# Substitutions in a minibinder against a Bacteroidales head-tail connector protein

The target is a head-tail connector protein from Bacteroidales.

Target sequence: MAAYTNLGQFQKHLEIDYLETGDEAYLQLLLDASESRIEKEINQPFTEFVDADGKLDPSLVAAILIFGGTLYANREAVAYADVKPVPFTLKFLIQPYIKYT

Starting binder sequence: DNYLIDQLFELLNIIKREARIDFYELMIAALKKLKKIYKKKRKEDKDKYDEYQQIIDATKEVIKEVKKLLKRAKANQ

Folding the sequences together gives this model.
Amino acid sequence: MAAYTNLGQFQKHLEIDYLETGDEAYLQLLLDASESRIEKEINQPFTEFVDADGKLDPSLVAAILIFGGTLYANREAVAYADVKPVPFTLKFLIQPYIKYT
Amino acid sequence: DNYLIDQLFELLNIIKREARIDFYELMIAALKKLKKIYKKKRKEDKDKYDEYQQIIDATKEVIKEVKKLLKRAKANQ
């Protein structure tokens, strides 16, 4: 799975100062699931939107972190990322990246 | 239809509820990138010029608001 965000950035976004053993693995799985879900929503690969430094467009990064945060806030199972509706507030962040077929 | 602008103002409400410097900085970077994308779309698709211009103008206003929040948050550190 391509990692366009990192756990440290996600942890900072969630304002978690200390992670217990096992919680770090859970956050990483959530972040990976959020990346996968946002990539599916836009229907094209994130590689289309990385800069020369390999950094993903910040609007997509924001969407990944915010969506992941919604999963974390409810202690959701990682698989729920695939079926959970993307919140209305996130659609502005991803809309111009969506490829319609 | 101003569906995207409605989404943008709902996003602003979420940003206002988050009192975090790093979140404001992330959102400013995101909104600036989105503004550039819509400026490019405006140039490439003149049939939708006014629609894109409305989105650009609304995005500029939201960036301005988030920058005020960021400045206030930094002053309170």
């Amino acid at each position: 799975m391509a990692a366009y965000t990192n756990l440290g950035q996600f942890q900072k976004h969630l304002e978690i100062d200390y992670l217990e053993t096992g919680d770090e693995a859970y956050l990483q799985l959530l972040l990976d699931a959020s990346e996968s879900r946002i990539e599916k929503e836009i229907n094209q690969p994130f590689t289309e939107f990385v800069d020369a430094d390999g950094k993903l467009d910040p609007s997509l990064v924001a969407a990944i972190l915010i969506f992941g945060g919604t999963l974390y806030a409810n202690r959701e199972a990682v698989a729920y990322a695939d079926v959970k509706p993307v919140p209305f507030t996130l659609k502005f962040l991803i809309q111009p990246y969506i490829k319609y077929t | 239809d101003n569906y995207l602008i409605d989404q943008l103002f709902e996003l602003l409400n979420i940003i206002k509820r988050e009192a975090r410097i790093d979140f404001y900085e992330l959102m400013i970077a995101a909104l600036k990138k989105l503004k550039k994308i819509y400026k490019k779309k405006r140039k490439e698709d003149k049939d939708k010029y006014d629609e894109y211009q409305q989105i650009i103008d609304a995005t500029k206003e939201v960036i301005k608001e988030v920058k005020k929040l960021l400045k206030r948050a930094k002053a309170n550190q």

All structures here are computed, and the effects on binding are predictions that no experiment has tested.

(1) R to I at position 20, in the loop between the binder's first two helices, gives much lower predicted affinity. R20 forms a salt bridge with target E15 and a hydrogen bond to the backbone of target H13. Isoleucine can supply neither, and the variant cannot be placed reliably. The starting design remains the current lead.

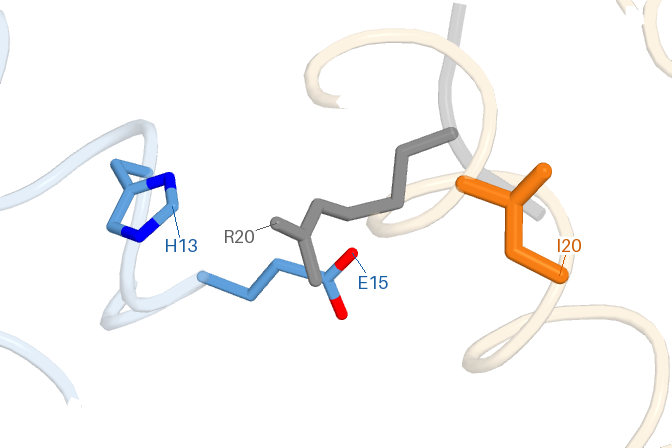
R to I at position 20, overlaid on the earlier pose near H13 and E15, with the old side chain gray, the new one orange and target residues blue. Only one of the repeated predictions is pictured each time, with dashes for its possible hydrogen bonds; a bond that most other predictions lack is treated as absent in the text.

(2) With L to F at position 8, in helix 1, predicted affinity is far lower. Both side chains lie against target F92, but binder L4 now loses target Q95, and binder Q7 loses target K91 and its hydrogen bond to the F92 backbone. The bulkier ring may displace the helix.

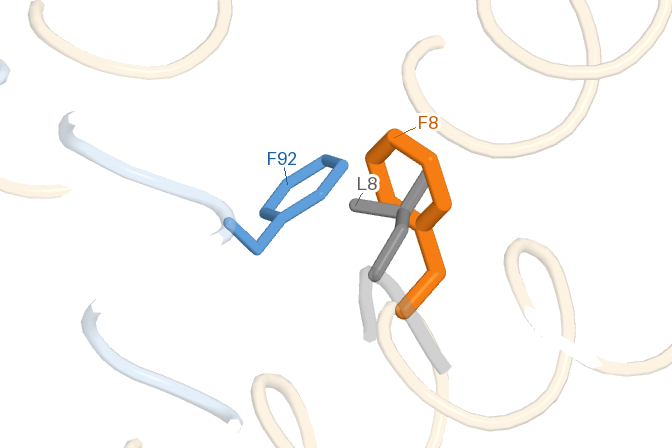
L to F at position 8, beside target F92.

(3) Predicted affinity is also much lower for R to L at loop position 20, and the binding mode is uncertain. Like isoleucine, leucine cannot replace arginine's bonds to target H13 and E15, which suggests that this design depends on a polar link there.

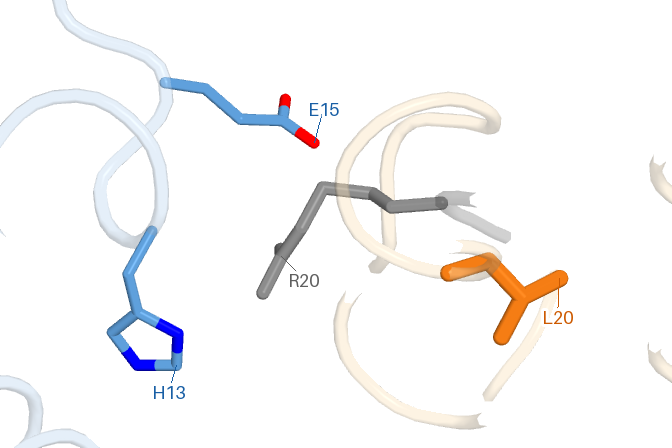
R to L at position 20, overlaid on the earlier pose near target H13 and E15.

(4) D to W at position 22, early in helix 2, leaves predicted affinity sharply lower. D22 rests against target K12, whereas the tryptophan design finds no dependable placement. A large ring may fit poorly where a small acid adjoins a lysine.

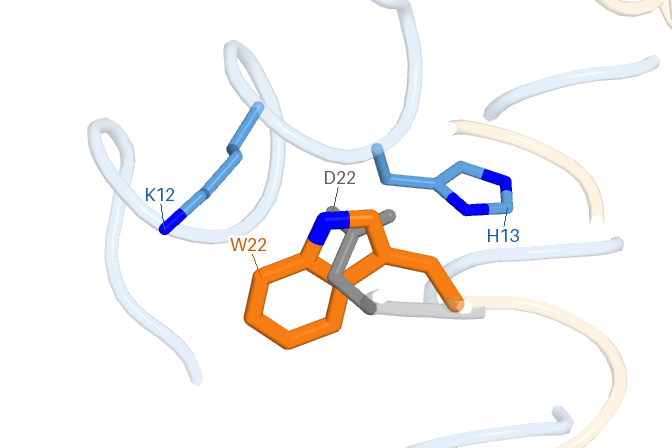
D to W at position 22, overlaid on the earlier pose near target K12 and H13.

(5) For E to K at position 18, at the end of helix 1, predicted affinity is higher. E18 has no consistent target contact. K18 lies against target H13, hydrogen-bonds to its backbone and forms a salt bridge with target E15, taking over both bonds from binder R20. Replacing a negative charge near E15 with a positive one probably helps. This design becomes the current lead.

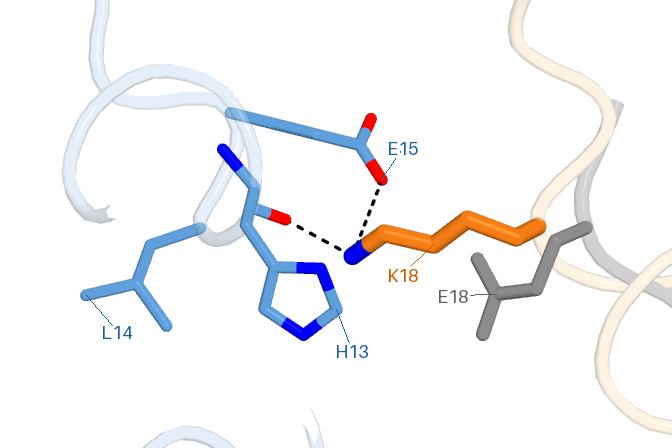
E to K at position 18, with target H13, L14 and E15.

(6) D to P at position 6, in helix 1, leaves predicted affinity about the same. D6 has no stable contact in the current lead, and proline only grazes target F88, while binder Q7 stops resting against target F92. Proline often disrupts helices but may be tolerated this near the start of one. It is not retained.

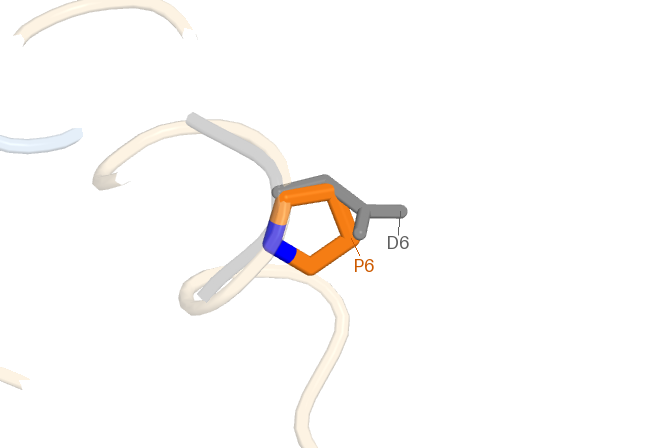
D to P at position 6, with no target residue close enough to draw.

(7) After L to N at position 34, in helix 2, predicted affinity is far lower. L34 nestles among target S59, F92, L93 and P96. Asparagine keeps P96 and hydrogen-bonds to S59 and the F92 and L93 backbones. Elsewhere, binder D22 and A30 gain bonds to target K12 and S59, but binder Q7 loses packing against K91 and F92, and binder K18 loses its salt bridge. These wider losses may matter as much as the change at position 34 itself.

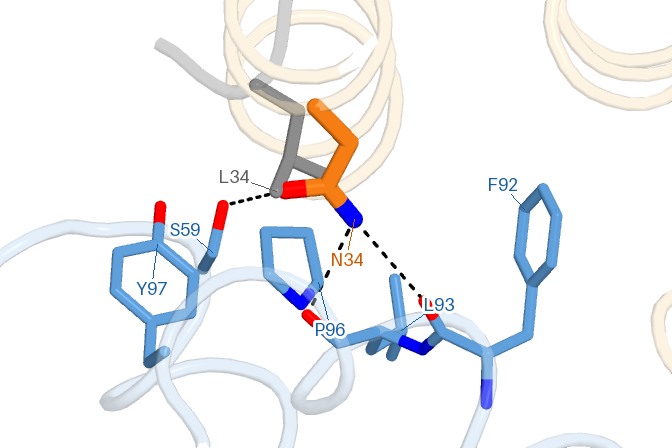
L to N at position 34, among target S59, F92, L93, P96 and Y97.

(8) Q to S at position 7, in helix 1, yields higher predicted affinity. Glutamine touches target F88, K91 and F92 and hydrogen-bonds to the F92 backbone. Serine gives up K91 but keeps both rings and bonds to the backbone at F88, T89 and F92, while binder M27 gains contact with target A62. The short side chain plausibly lets the helices sit closer. This design, which retains K18, is now the current lead.

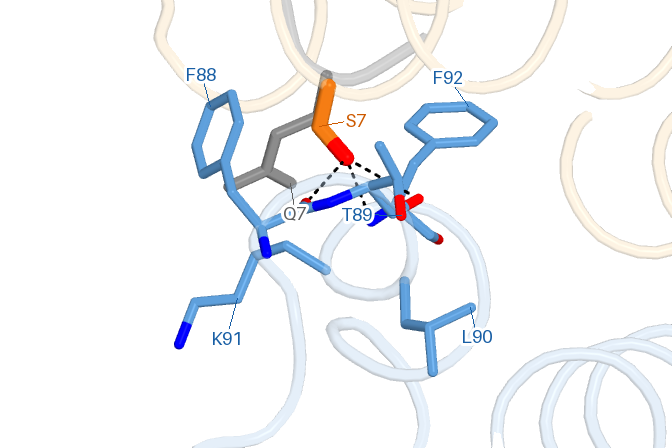
Q to S at position 7, beside target F88 through F92.

(9) Predicted affinity hardly changes with Y to G at position 3, near the start of helix 1. Tyrosine leans on target F88 and K91 and hydrogen-bonds to target Q95, whereas glycine merely brushes F88 and K91. These peripheral contacts appear dispensable, although the current lead keeps Y3.

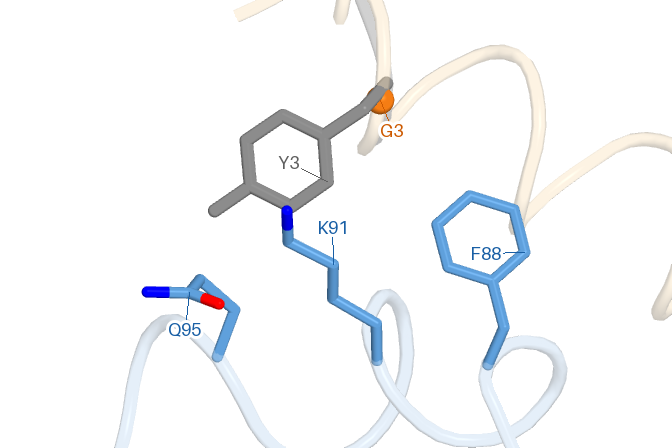
Y to G at position 3, with target F88, K91 and Q95.

(10) L to N at position 34, now alongside binder S7, gives essentially unchanged predicted affinity. Asparagine loses leucine's contacts with target L93 and P96, stays against F92, and hydrogen-bonds to S59 and the F92 backbone. Binder A30 and Y38 gain hydrogen bonds to target S59 and Q95, and binder T59 replaces I55 against F92. Only position 7 differs from design 7, so serine may hold helix 1 in a way that accommodates the change. L34 stays.

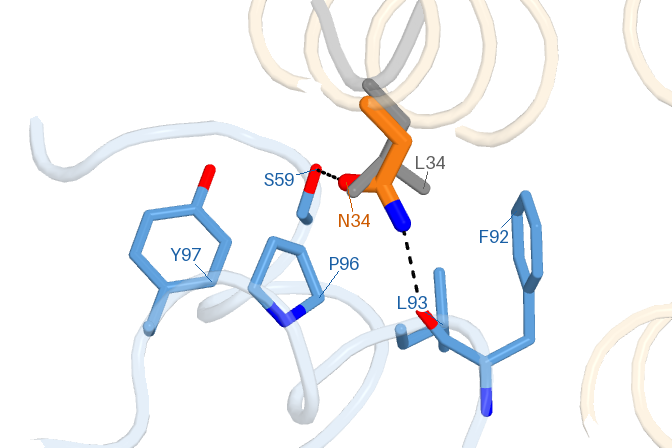
L to N at position 34 in the S7 design, among target S59, F92, L93, P96 and Y97.

(11) With D to E at position 22, in helix 2, predicted affinity is similar. Aspartate only skims target K12, while the longer glutamate forms a salt bridge with it. Such a pair may gain little if water competes for both charges, and the substitution is not kept.

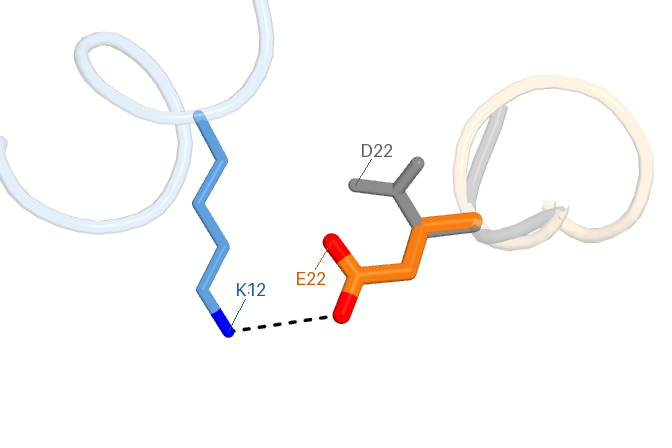
D to E at position 22, beside target K12.

(12) K to S at position 33, in helix 2, makes little difference to predicted affinity. A hydrogen bond replaces the salt bridge to target D57, and binder L34 gains contact with target Y97. A neutral polar group seems sufficient here, but the current lead is unchanged.

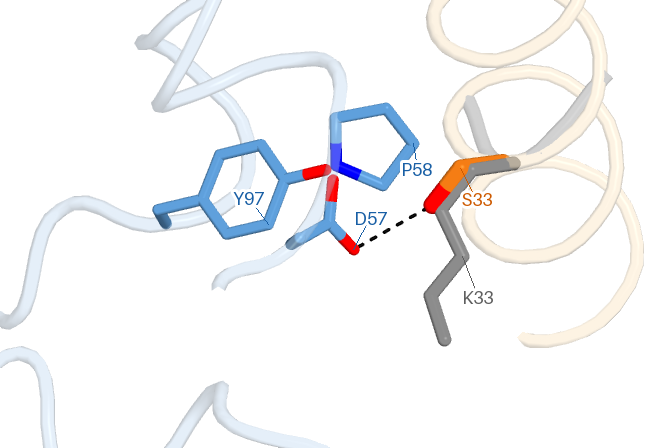
K to S at position 33, with target D57, P58 and Y97.

(13) For R to Q at loop position 20, predicted affinity holds level. R20 now only rests against target E15, whereas glutamine hydrogen-bonds to E15 and the target K12 backbone. Binder D22 gains a salt bridge with K12, and binder M27 loses target A62. The contrast with designs 1 and 3 could reflect glutamine's polarity, the presence of binder K18, or both. R20 is retained.

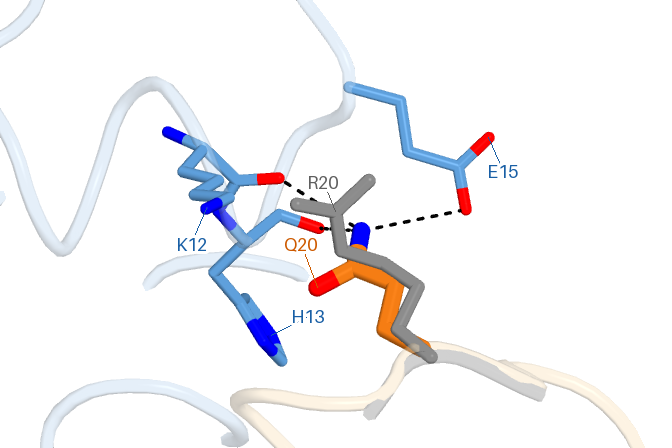
R to Q at position 20, with target K12, H13 and E15.

(14) L to Y at position 34, in helix 2, results in much lower predicted affinity, with no trustworthy model of the complex. The space bounded by target S59, F92, L93 and P96 holds leucine and, in the S7 design, asparagine. Tyrosine is probably too large.

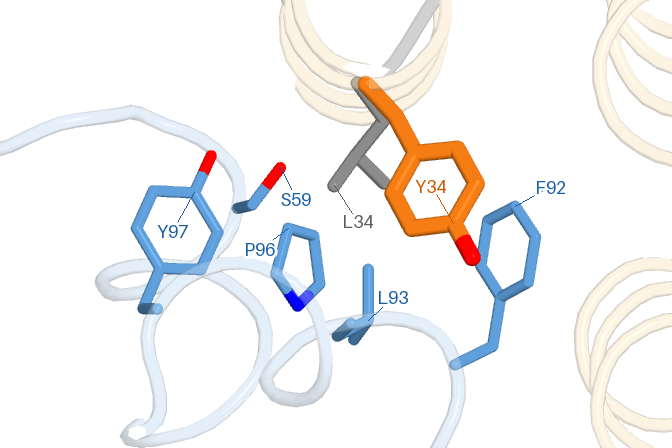
L to Y at position 34, among target S59, F92, L93, P96 and Y97.

(15) Predicted affinity is lower with F to L at position 23, in helix 2. Phenylalanine spans target H13 and I66, but leucine loses I66 and scarcely reaches H13. Binder K18 also loses its bonds to H13 and E15, and binder M27 its contact with target A62. The ring seems to fill this space and steady its neighbors.

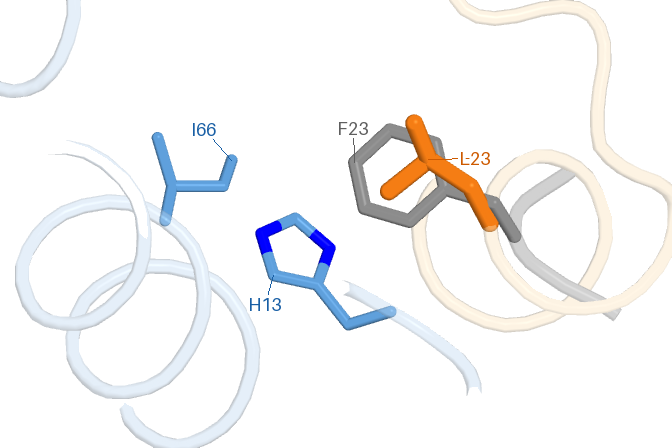
F to L at position 23, with target H13 and I66.

(16) Y to M at position 38, in helix 2, gives lower predicted affinity. Both residues touch target P96. Binder I37 loses P96 and binder M27 loses target A62, although binder T59 gains target F92. A flat ring may support the packing around proline better than a flexible chain does.

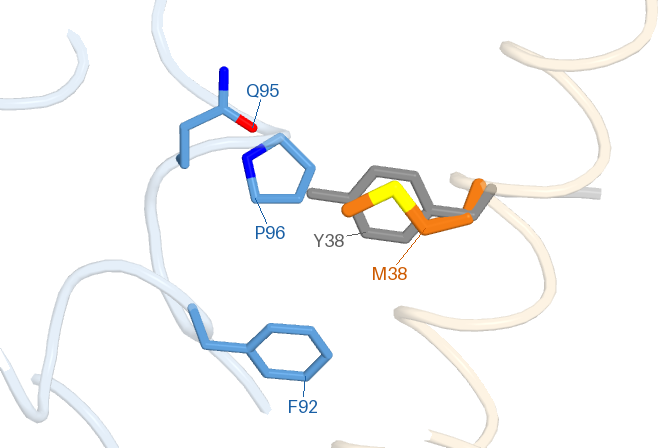
Y to M at position 38, with target F92, Q95 and P96.

(17) With L to R at position 26, in helix 2, predicted affinity is far lower and the binder's position is unresolved. Leucine sits against target P58 and A62, a nonpolar patch that probably cannot accommodate a long, charged side chain.

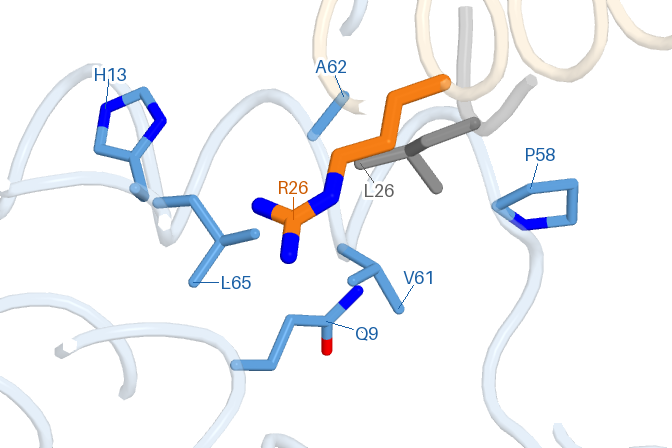
L to R at position 26, overlaid on the earlier pose near target Q9, H13, P58, V61, A62 and L65.

Design 8 is the best overall. It carries E to K at position 18 and Q to S at position 7, has higher predicted affinity than the starting design, and its interface is modeled with confidence.

Final binder sequence: DNYLIDSLFELLNIIKRKARIDFYELMIAALKKLKKIYKKKRKEDKDKYDEYQQIIDATKEVIKEVKKLLKRAKANQ

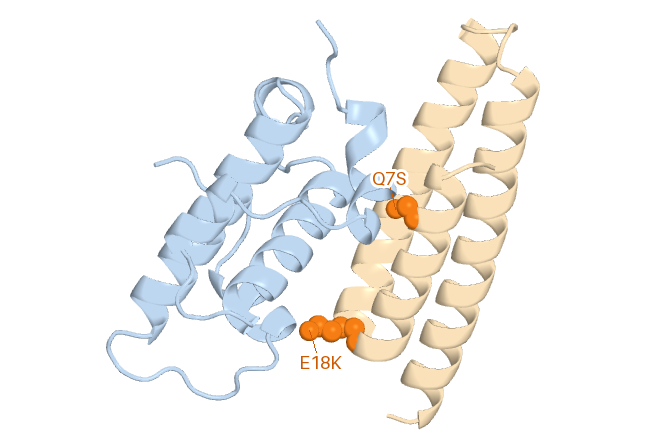
The final complex, with the target pale blue, the binder pale orange and the substituted side chains as orange spheres.

Against this target, the predictions favor closely fitted nonpolar side chains supported by well-placed polar ones. On helix 1, they favor a small hydroxyl at position 7, against the target backbone from F88 to F92, and leucine over phenylalanine at position 8. On helix 2, they favor an aromatic ring at position 23 for target H13 and I66, leucine at 26 for P58 and A62, and tyrosine at 38 for P96. Position 34 suits leucine, with asparagine tolerated only in the design carrying S7.

Near target H13 and E15, the models favor a positive charge at binder position 18 and a polar residue at 20. Binder positions 3, 6 and 33 appear more forgiving, and either acid serves at 22. The predictions argue against added bulk at positions 8, 22 and 34, a positive charge at 26, loss of the rings at 23 and 38, and a nonpolar residue at 20, at least when K18 is absent.